Student: Which surface does this antibody Fv cover on its target, a KTSC domain-containing protein from Methylomonas?
Target: MQMQAVKSSTIEVVGYDKDSRKMRVAFKDRPVQEFCHVPEQLFSDFLKARSKNRFYKRHLQNLFPC
Starting design: VH: EVQLVESGGGLVQPGGSLRLSCAASGYTFSSFFMHWVRQAPGKGLEWIGGILPIEGLTIFSPKFKGRFTISADTSKNTAYLQMNSLRAEDTAVYYCARLPLGRLKAYWGQGTLVTVSS VL: DIQMTQSPSSLSASVGDRVTITCRASSSVSSSDLHWYQQKPGKAPKLLIYSATSLQSGVPSRFSGSRSGTDFTLTISSLQPEDFATYYCQQRDSSTLRVTFGQGTKVEIK

Backbone model:
């Protein structure tokens, strides 16, 4: 999937695949996390969030298991 | 402990090609950027590029884009630097490294010497 | 791309001297993205200071880092004979993920 850099204290790059609805989050100092069945709008909202770390914790962490 | 070991250096003629390897151990290789850095004799450190192995995402210094490629094999915990159209100025010690990011420490291999000479 | 101009390119100093080395960034660089290394001949670089001001574990307290605007400074408060080495700053551009090293500063003991 196409990965892009983001401004975050904890997250380095992220990507989303519309066809598979998979999202990947590559952290600066933690292993990569993959999320399944992620709505495209949720990824769009993540990219717009002022705090990507807070968005991750509230809306992604443990909520979209593969 | 984290260990990085470069190999594949040696003598090569101008215009030739060489592939360097960086074998990694002691951490989750696929999840973190691996970088190639070179140092010509008596010169400073020069960043070439890096890779995030799980995605195959590469980043390059503009100077090296086109002649050098970076790849990784996650099943072997190994990153590669493919160097083509080599020139005398490519003579250097080549390091693989994990560079500081967040709370991560820096880890460097011992380096492998590439000599480009007719 | 962000350029890192390191100065001086070399210096000679006596044991006990205070030594300062500066890296100037061509544009804004976060403190979290600026690091300092020591390199001795024939060895890989060794991390001294990370995130501009944080001392790496096992590094003597005579080493410190600071920042003023786009100027980042490495200070050795009292130079020791084992501090003969070349010093490099290293930055990461958080938008492109590209890395740049300063040109290096060779420190020689008189």
């Amino acid at each position: 999937m196409q990965m892009q850099a983001v401004k975050s204290s904890t997250i380095e790059v992220v990507g989303y695949d519309k066809d598979s609805r998979k999202m990947r989050v590559a952290f600066k100092d933690r292993p990569v996390q993959e999320f399944c069945h992620v709505p495209e709008q949720l990824f769009s909202d993540f990219l717009k969030a002022r705090s990507k770390n807070r968005f991750y914790k509230r809306h992604l962490q443990n909520l979209f298991p593969c | 402990e984290v260990q990085l070991v470069e190999s594949g250096g040696g003598l090569v003629q101008p215009g030739g090609s060489l592939r360097l390897s960086c074998a990694a151990s002691g951490y989750t290789f696929s999840s973190f950027f691996m970088h190639w850095v070179r140092q010509a004799p008596g010169k400073g450190l020069e960043w070439i590029g890096g890779i995030l192995p799980i995605e195959g995402l590469t980043i390059f210094s503009p100077k090296f884009k086109g002649r050098f490629t970076i790849s990784a094999d996650t099943s072997k915990n190994t990153a590669y630097l493919q160097m083509n159209s080599l020139r005398a100025e490519d003579t250097a010690v080549y390091y693989c490294a994990r560079l500081p990011l967040g709370r991560l420490k820096a880890y460097w291999g011992q380096g492998t010497l590439v000599t480009v000479s007719s | 791309d962000i350029q890192m101009t390191q100065s001086p390119s070399s210096l000679s100093a006596s044991v006990g001297d205070r030594v300062t080395i500066t890296c100037r960034a061509s544009s804004s660089v976060s403190s979290s993205d600026l690091h300092w290394y020591q390199q001795k001949p024939g060895k890989a670089p060794k991390l001294l200071i990370y995130s501009a001001t944080s001392l790496q574990s096992g590094v003597p307290s005579r080493f410190s880092g600071s920042r003023s605007g786009t100027d980042f400074t490495l200070t050795i408060s009292s130079l020791q004979p084992e501090d003969f080495a070349t010093y490099y700053c290293q930055q990461r551009d958080s938008s492109t993920l590209r890395v740049t090293f300063g040109q290096g500063t060779k420190v020689e003991i008189k």

Tutor: It covers strand residues including target E12 and R24, the N-terminal stretch, and the loop from K28 to V32. Numbering is sequential along each chain. Every structure and binding effect here is computed, not measured.

Student: The first candidate changes VH F32, which packs against target D29, R30 and P31. Verdict on F32W?

Tutor: Detrimental, by prediction. No reliable pose emerges; the larger indole may not fit against that loop.

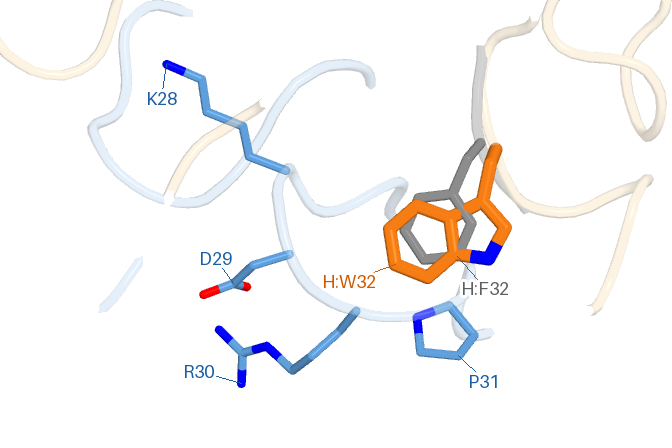
VH F32W beside target K28 to P31, with the old side chain gray, the new one orange and target residues blue. Throughout, dashed lines are the polar contacts of just the one model drawn; only those that persist from model to model count as bonds in the text.

Student: VH R103 makes a backbone hydrogen bond to target D29. How would you rate R103V?

Tutor: Harmful, most likely, and the binder's placement becomes uncertain. Branched valine could distort the loop, and it removes a positive charge near an aspartate.

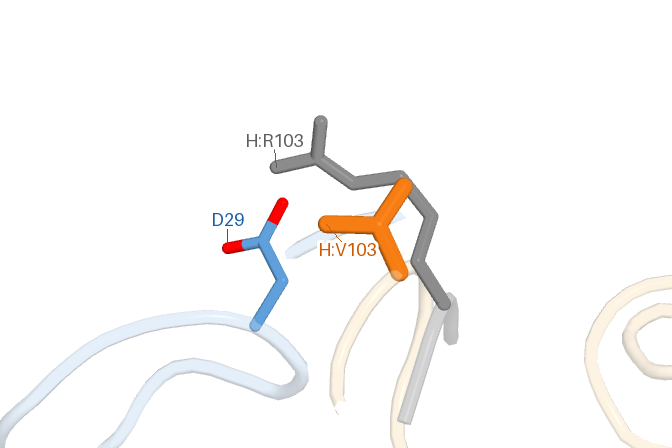
VH R103V with target D29.

Student: VH L52 only grazes target V13 and A26. Does L52W improve binding, or is it a liability?

Tutor: It's a predicted liability, with no dependable docking. Light contact need not mean there is room for tryptophan.

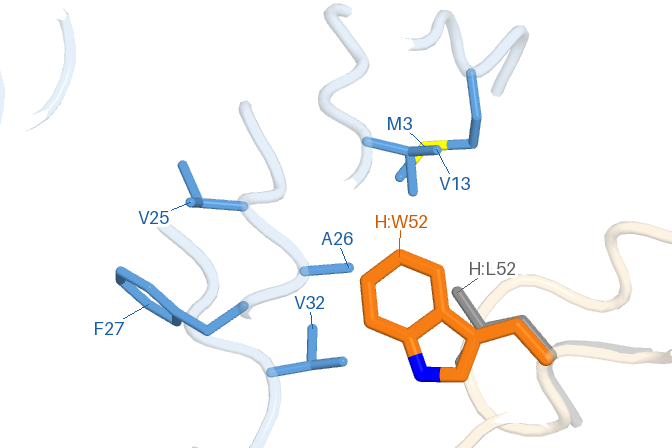
VH L52W overlaid on the earlier pose, near target M3, V13, A26 and V32.

Student: VH I54 rests against target V32. Does I54F make this a better binder?

Tutor: No, a worse one in the model, which settles on no clear arrangement. A flat ring perhaps fits against valine less well than isoleucine does.

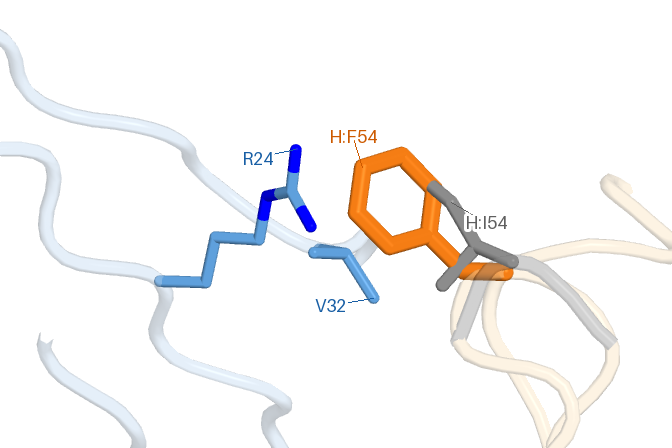
VH I54F with target R24 and V32.

Student: VL R92 forms a salt bridge with target E12 but lies near the positive K28. Say we introduce R92L: gain, loss, or no real change?

Tutor: A predicted loss, without a trustworthy pose. The salt bridge probably matters more than any relief from repulsion.

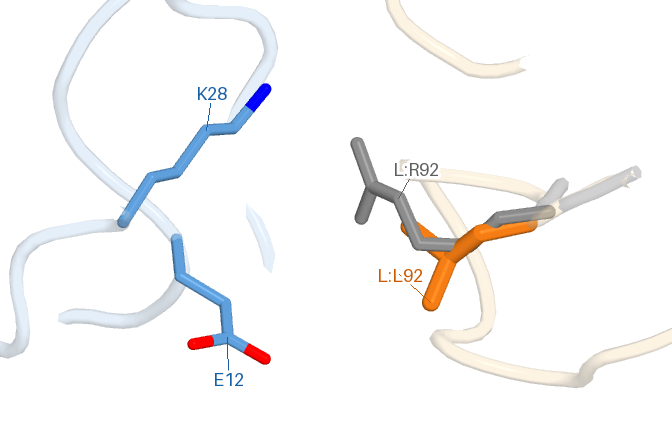
VL R92L with target E12 and K28.

Student: Aspartate there could pair with target K28 instead of E12. How does VL R92D compare with the running best in affinity?

Tutor: It is expected to fall short, again with unresolved geometry. Aspartate also gives up the bridge, and may repel E12.

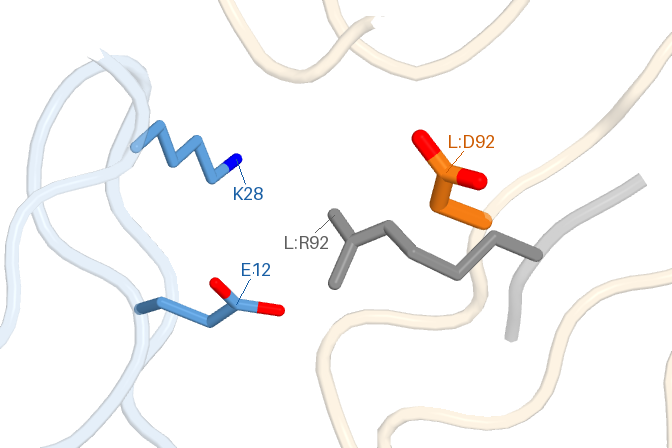
VL R92D with target E12 and K28.

Student: VH E55 packs against target M3 and R24, forming a salt bridge with the latter. Verdict on E55K?

Tutor: Detrimental, as computed. No convincing complex forms, plausibly because lysine turns attraction to R24 into repulsion.

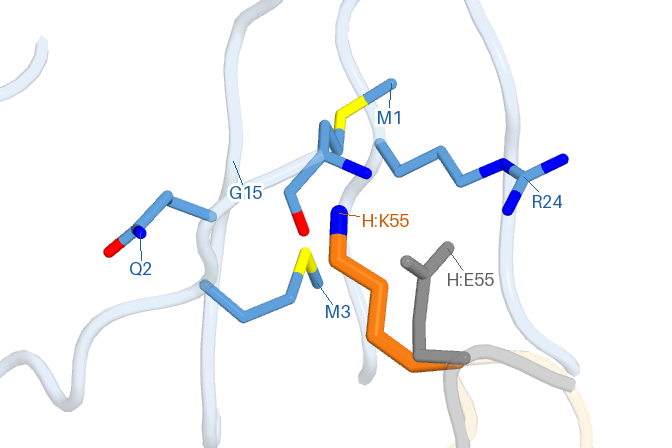
VH E55K superimposed on the earlier pose, near target M1, M3 and R24.

Student: Back to VH F32, which lies along target D29 to P31. How do you rate F32S?

Tutor: Most likely harmful, with no firm pose predicted. Serine offers little surface to replace the ring's packing.

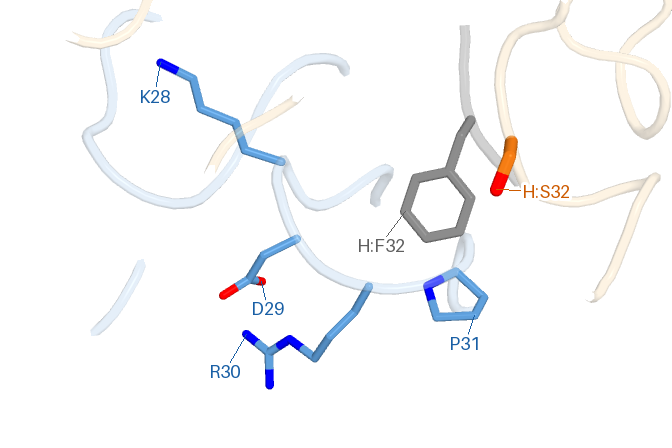
VH F32S with target K28 to P31.

Student: And VH L52S, at the leucine brushing target V13 and A26: improvement or liability?

Tutor: A liability in the model, and its position is unclear. With larger and smaller residues both losing, leucine may help shape the binder's own surface; its sparse target contacts explain little.

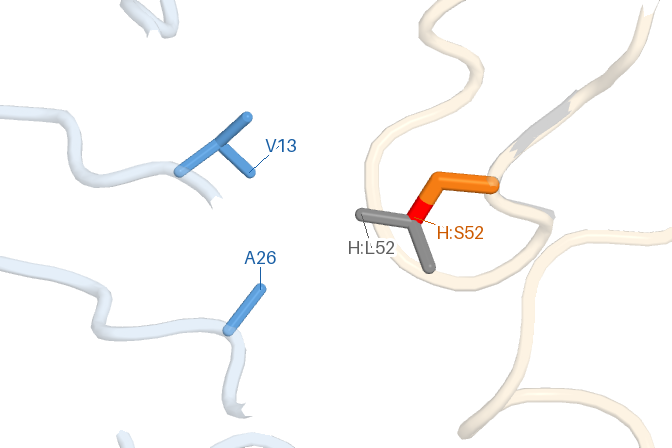
VH L52S laid onto the earlier pose, with target V13 and A26.

Student: VH L101 packs against target E12 and K28. Does L101Y make a better binder?

Tutor: No, it is predicted to be worse, and cannot be placed with confidence. Tyrosine may crowd those two charged side chains.

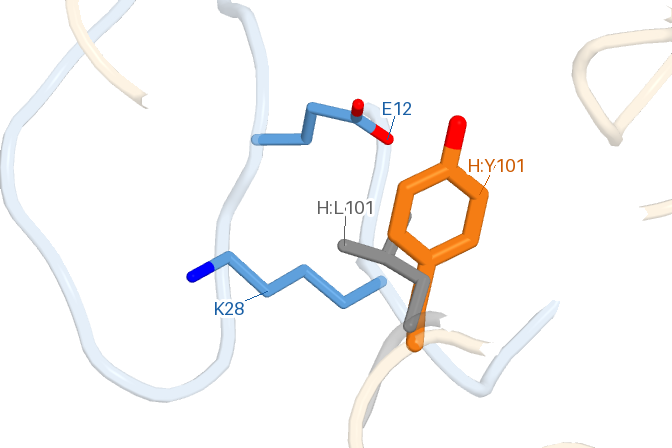
VH L101Y with target E12 and K28.

Student: Say we put VH L101S at that same spot by target E12 and K28. Gain, loss, or no real change?

Tutor: A large predicted gain, so it becomes the running best. Serine hydrogen-bonds to E12 and still touches K28. A small polar residue seems to suit this charged patch better than greasy leucine or bulky tyrosine.

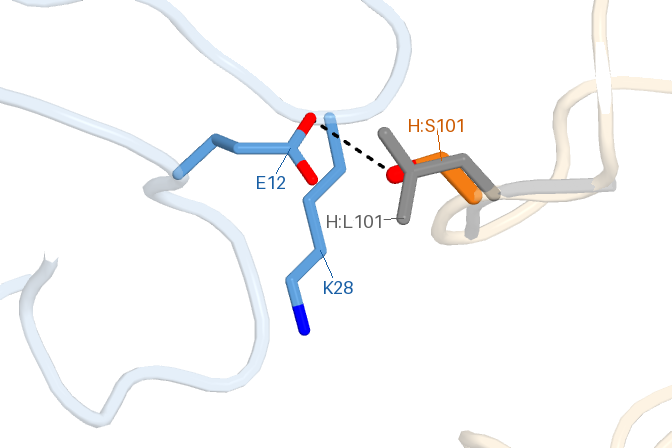
VH L101S with target E12 and K28.

Student: VH F33 leans on target E12. How does adding F33N compare with the running best?

Tutor: Its predicted affinity falls far short, with no credible pose. Although E12 is charged, the ring probably supplies packing that asparagine cannot.

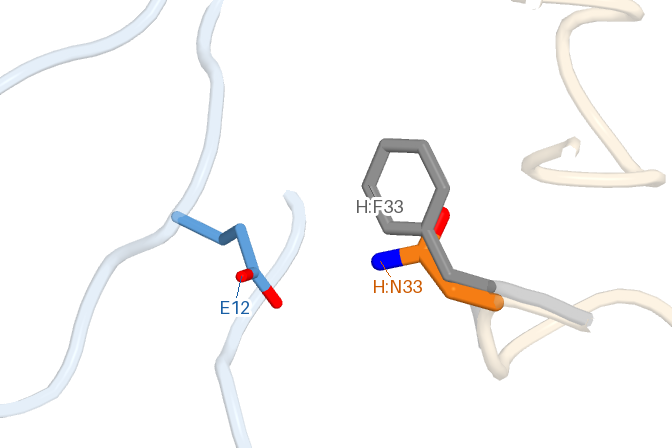
VH F33N overlaid on the earlier pose, with target E12.

Student: VH E55 now hydrogen-bonds to the backbone of target M1, besides contacting M3 and pairing with R24. Verdict on E55R?

Tutor: Strongly detrimental by prediction, leaving the docking undetermined. Like lysine, arginine presumably sets a positive charge against R24.

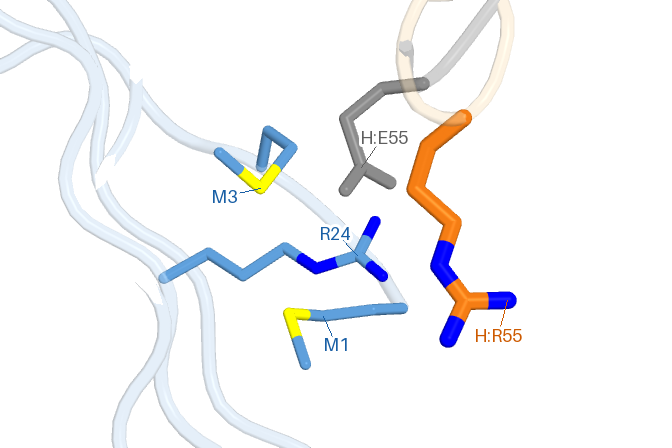
VH E55R with target M1, M3 and R24.

Student: VH P100 has no consistent contact with the target. How would you rate P100A?

Tutor: Beneficial, most likely, and it joins VH L101S in the running best. Alanine makes no lasting contact either, but VH R103 now packs against target D29, VL S32 hydrogen-bonds to target K28, and VL D33 forms a salt bridge with that lysine. VH I54 loses its contact with target V32. Removing proline's constraint may let CDR-H3 and its neighbours settle differently.

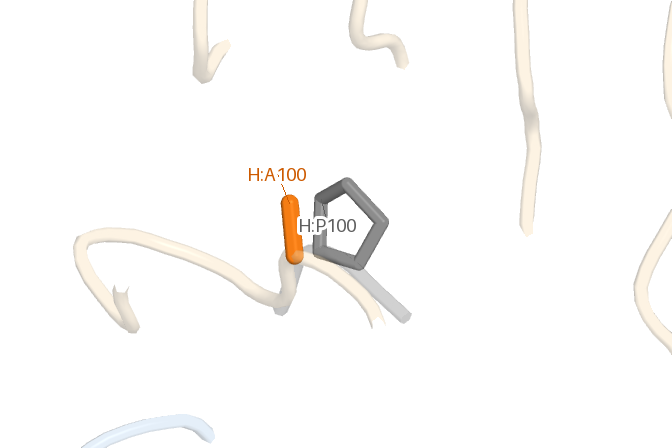
VH P100A, with no target residue close enough to draw.

Student: VH F32 still packs along target D29, R30 and P31. Does F32I help, or is it a liability?

Tutor: It's a severe predicted liability, with no stable placement. Since tryptophan and serine also lose, phenylalanine's particular shape seems to matter beyond hydrophobicity.

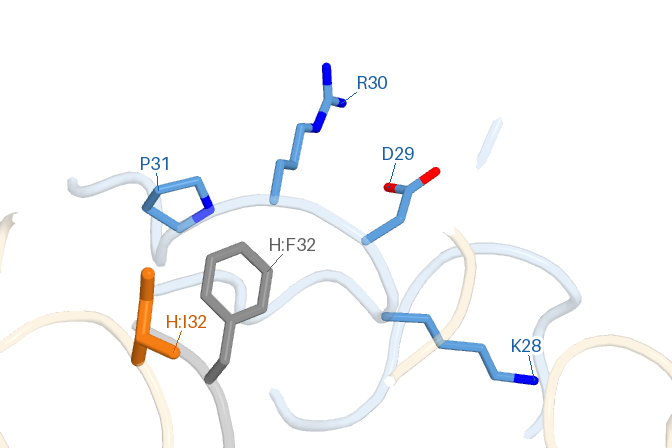
VH F32I with target K28 to P31.

Student: VL S30 makes no regular contact with the target. Does S30D make this a better binder?

Tutor: Yes, the model says it does, and the change is kept. Aspartate only skims target S9 and K28. Attraction to the lysine could contribute, but such faint contacts leave the reason uncertain.

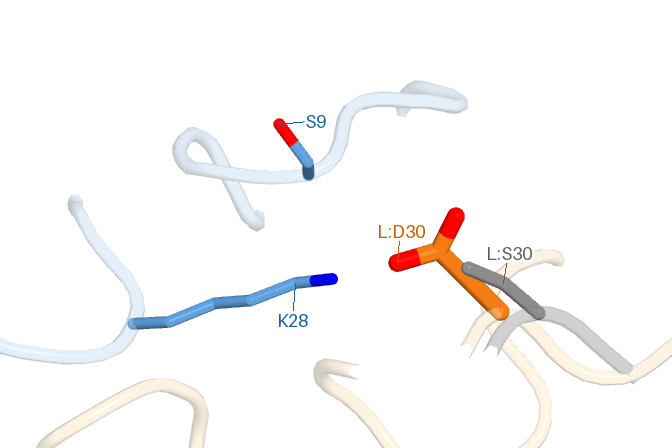
VL S30D with target S9 and K28.

Student: Which design is best overall?

Tutor: The one carrying VH P100A/L101S and VL S30D. It is predicted to bind far better than the start, with a confidently modelled interface.
Final design: VH: EVQLVESGGGLVQPGGSLRLSCAASGYTFSSFFMHWVRQAPGKGLEWIGGILPIEGLTIFSPKFKGRFTISADTSKNTAYLQMNSLRAEDTAVYYCARLASGRLKAYWGQGTLVTVSS VL: DIQMTQSPSSLSASVGDRVTITCRASSSVDSSDLHWYQQKPGKAPKLLIYSATSLQSGVPSRFSGSRSGTDFTLTISSLQPEDFATYYCQQRDSSTLRVTFGQGTKVEIK

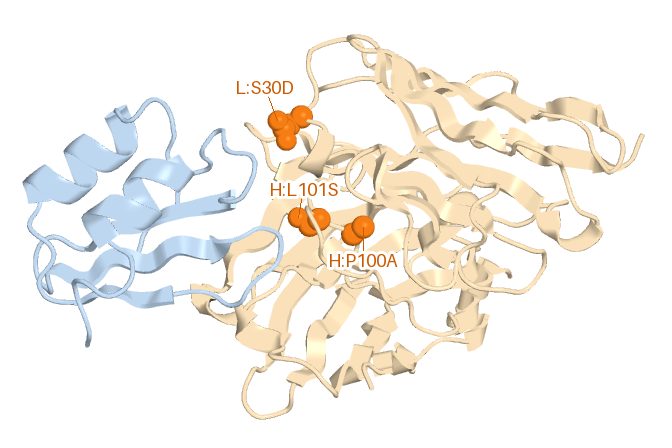
The whole final complex, target pale blue and binder pale orange, with side chains that differ from the start as orange spheres.

Student: What does this target want from a binder?

Tutor: The predictions favor matched charges: VH E55 for target R24, VL R92 for target E12, and VL D33 for target K28, with VL D30 nearby. They favor small residues at VH 100 and 101. In the final model, VH S101 hydrogen-bonds to the backbone of target K28 rather than to E12, while VL S32 bonds to target K28 and the S9 backbone.

For packing, they favor phenylalanine at VH 32 against target D29 to P31 and at VH 33 against target E12. They also favor keeping VH L52, VH I54, which again touches target V32, and VH R103 beside target D29. Avoid reversing the charges at VH 55 or VL 92, replacing either phenylalanine, or putting bulky rings at VH 52, 54 or 101.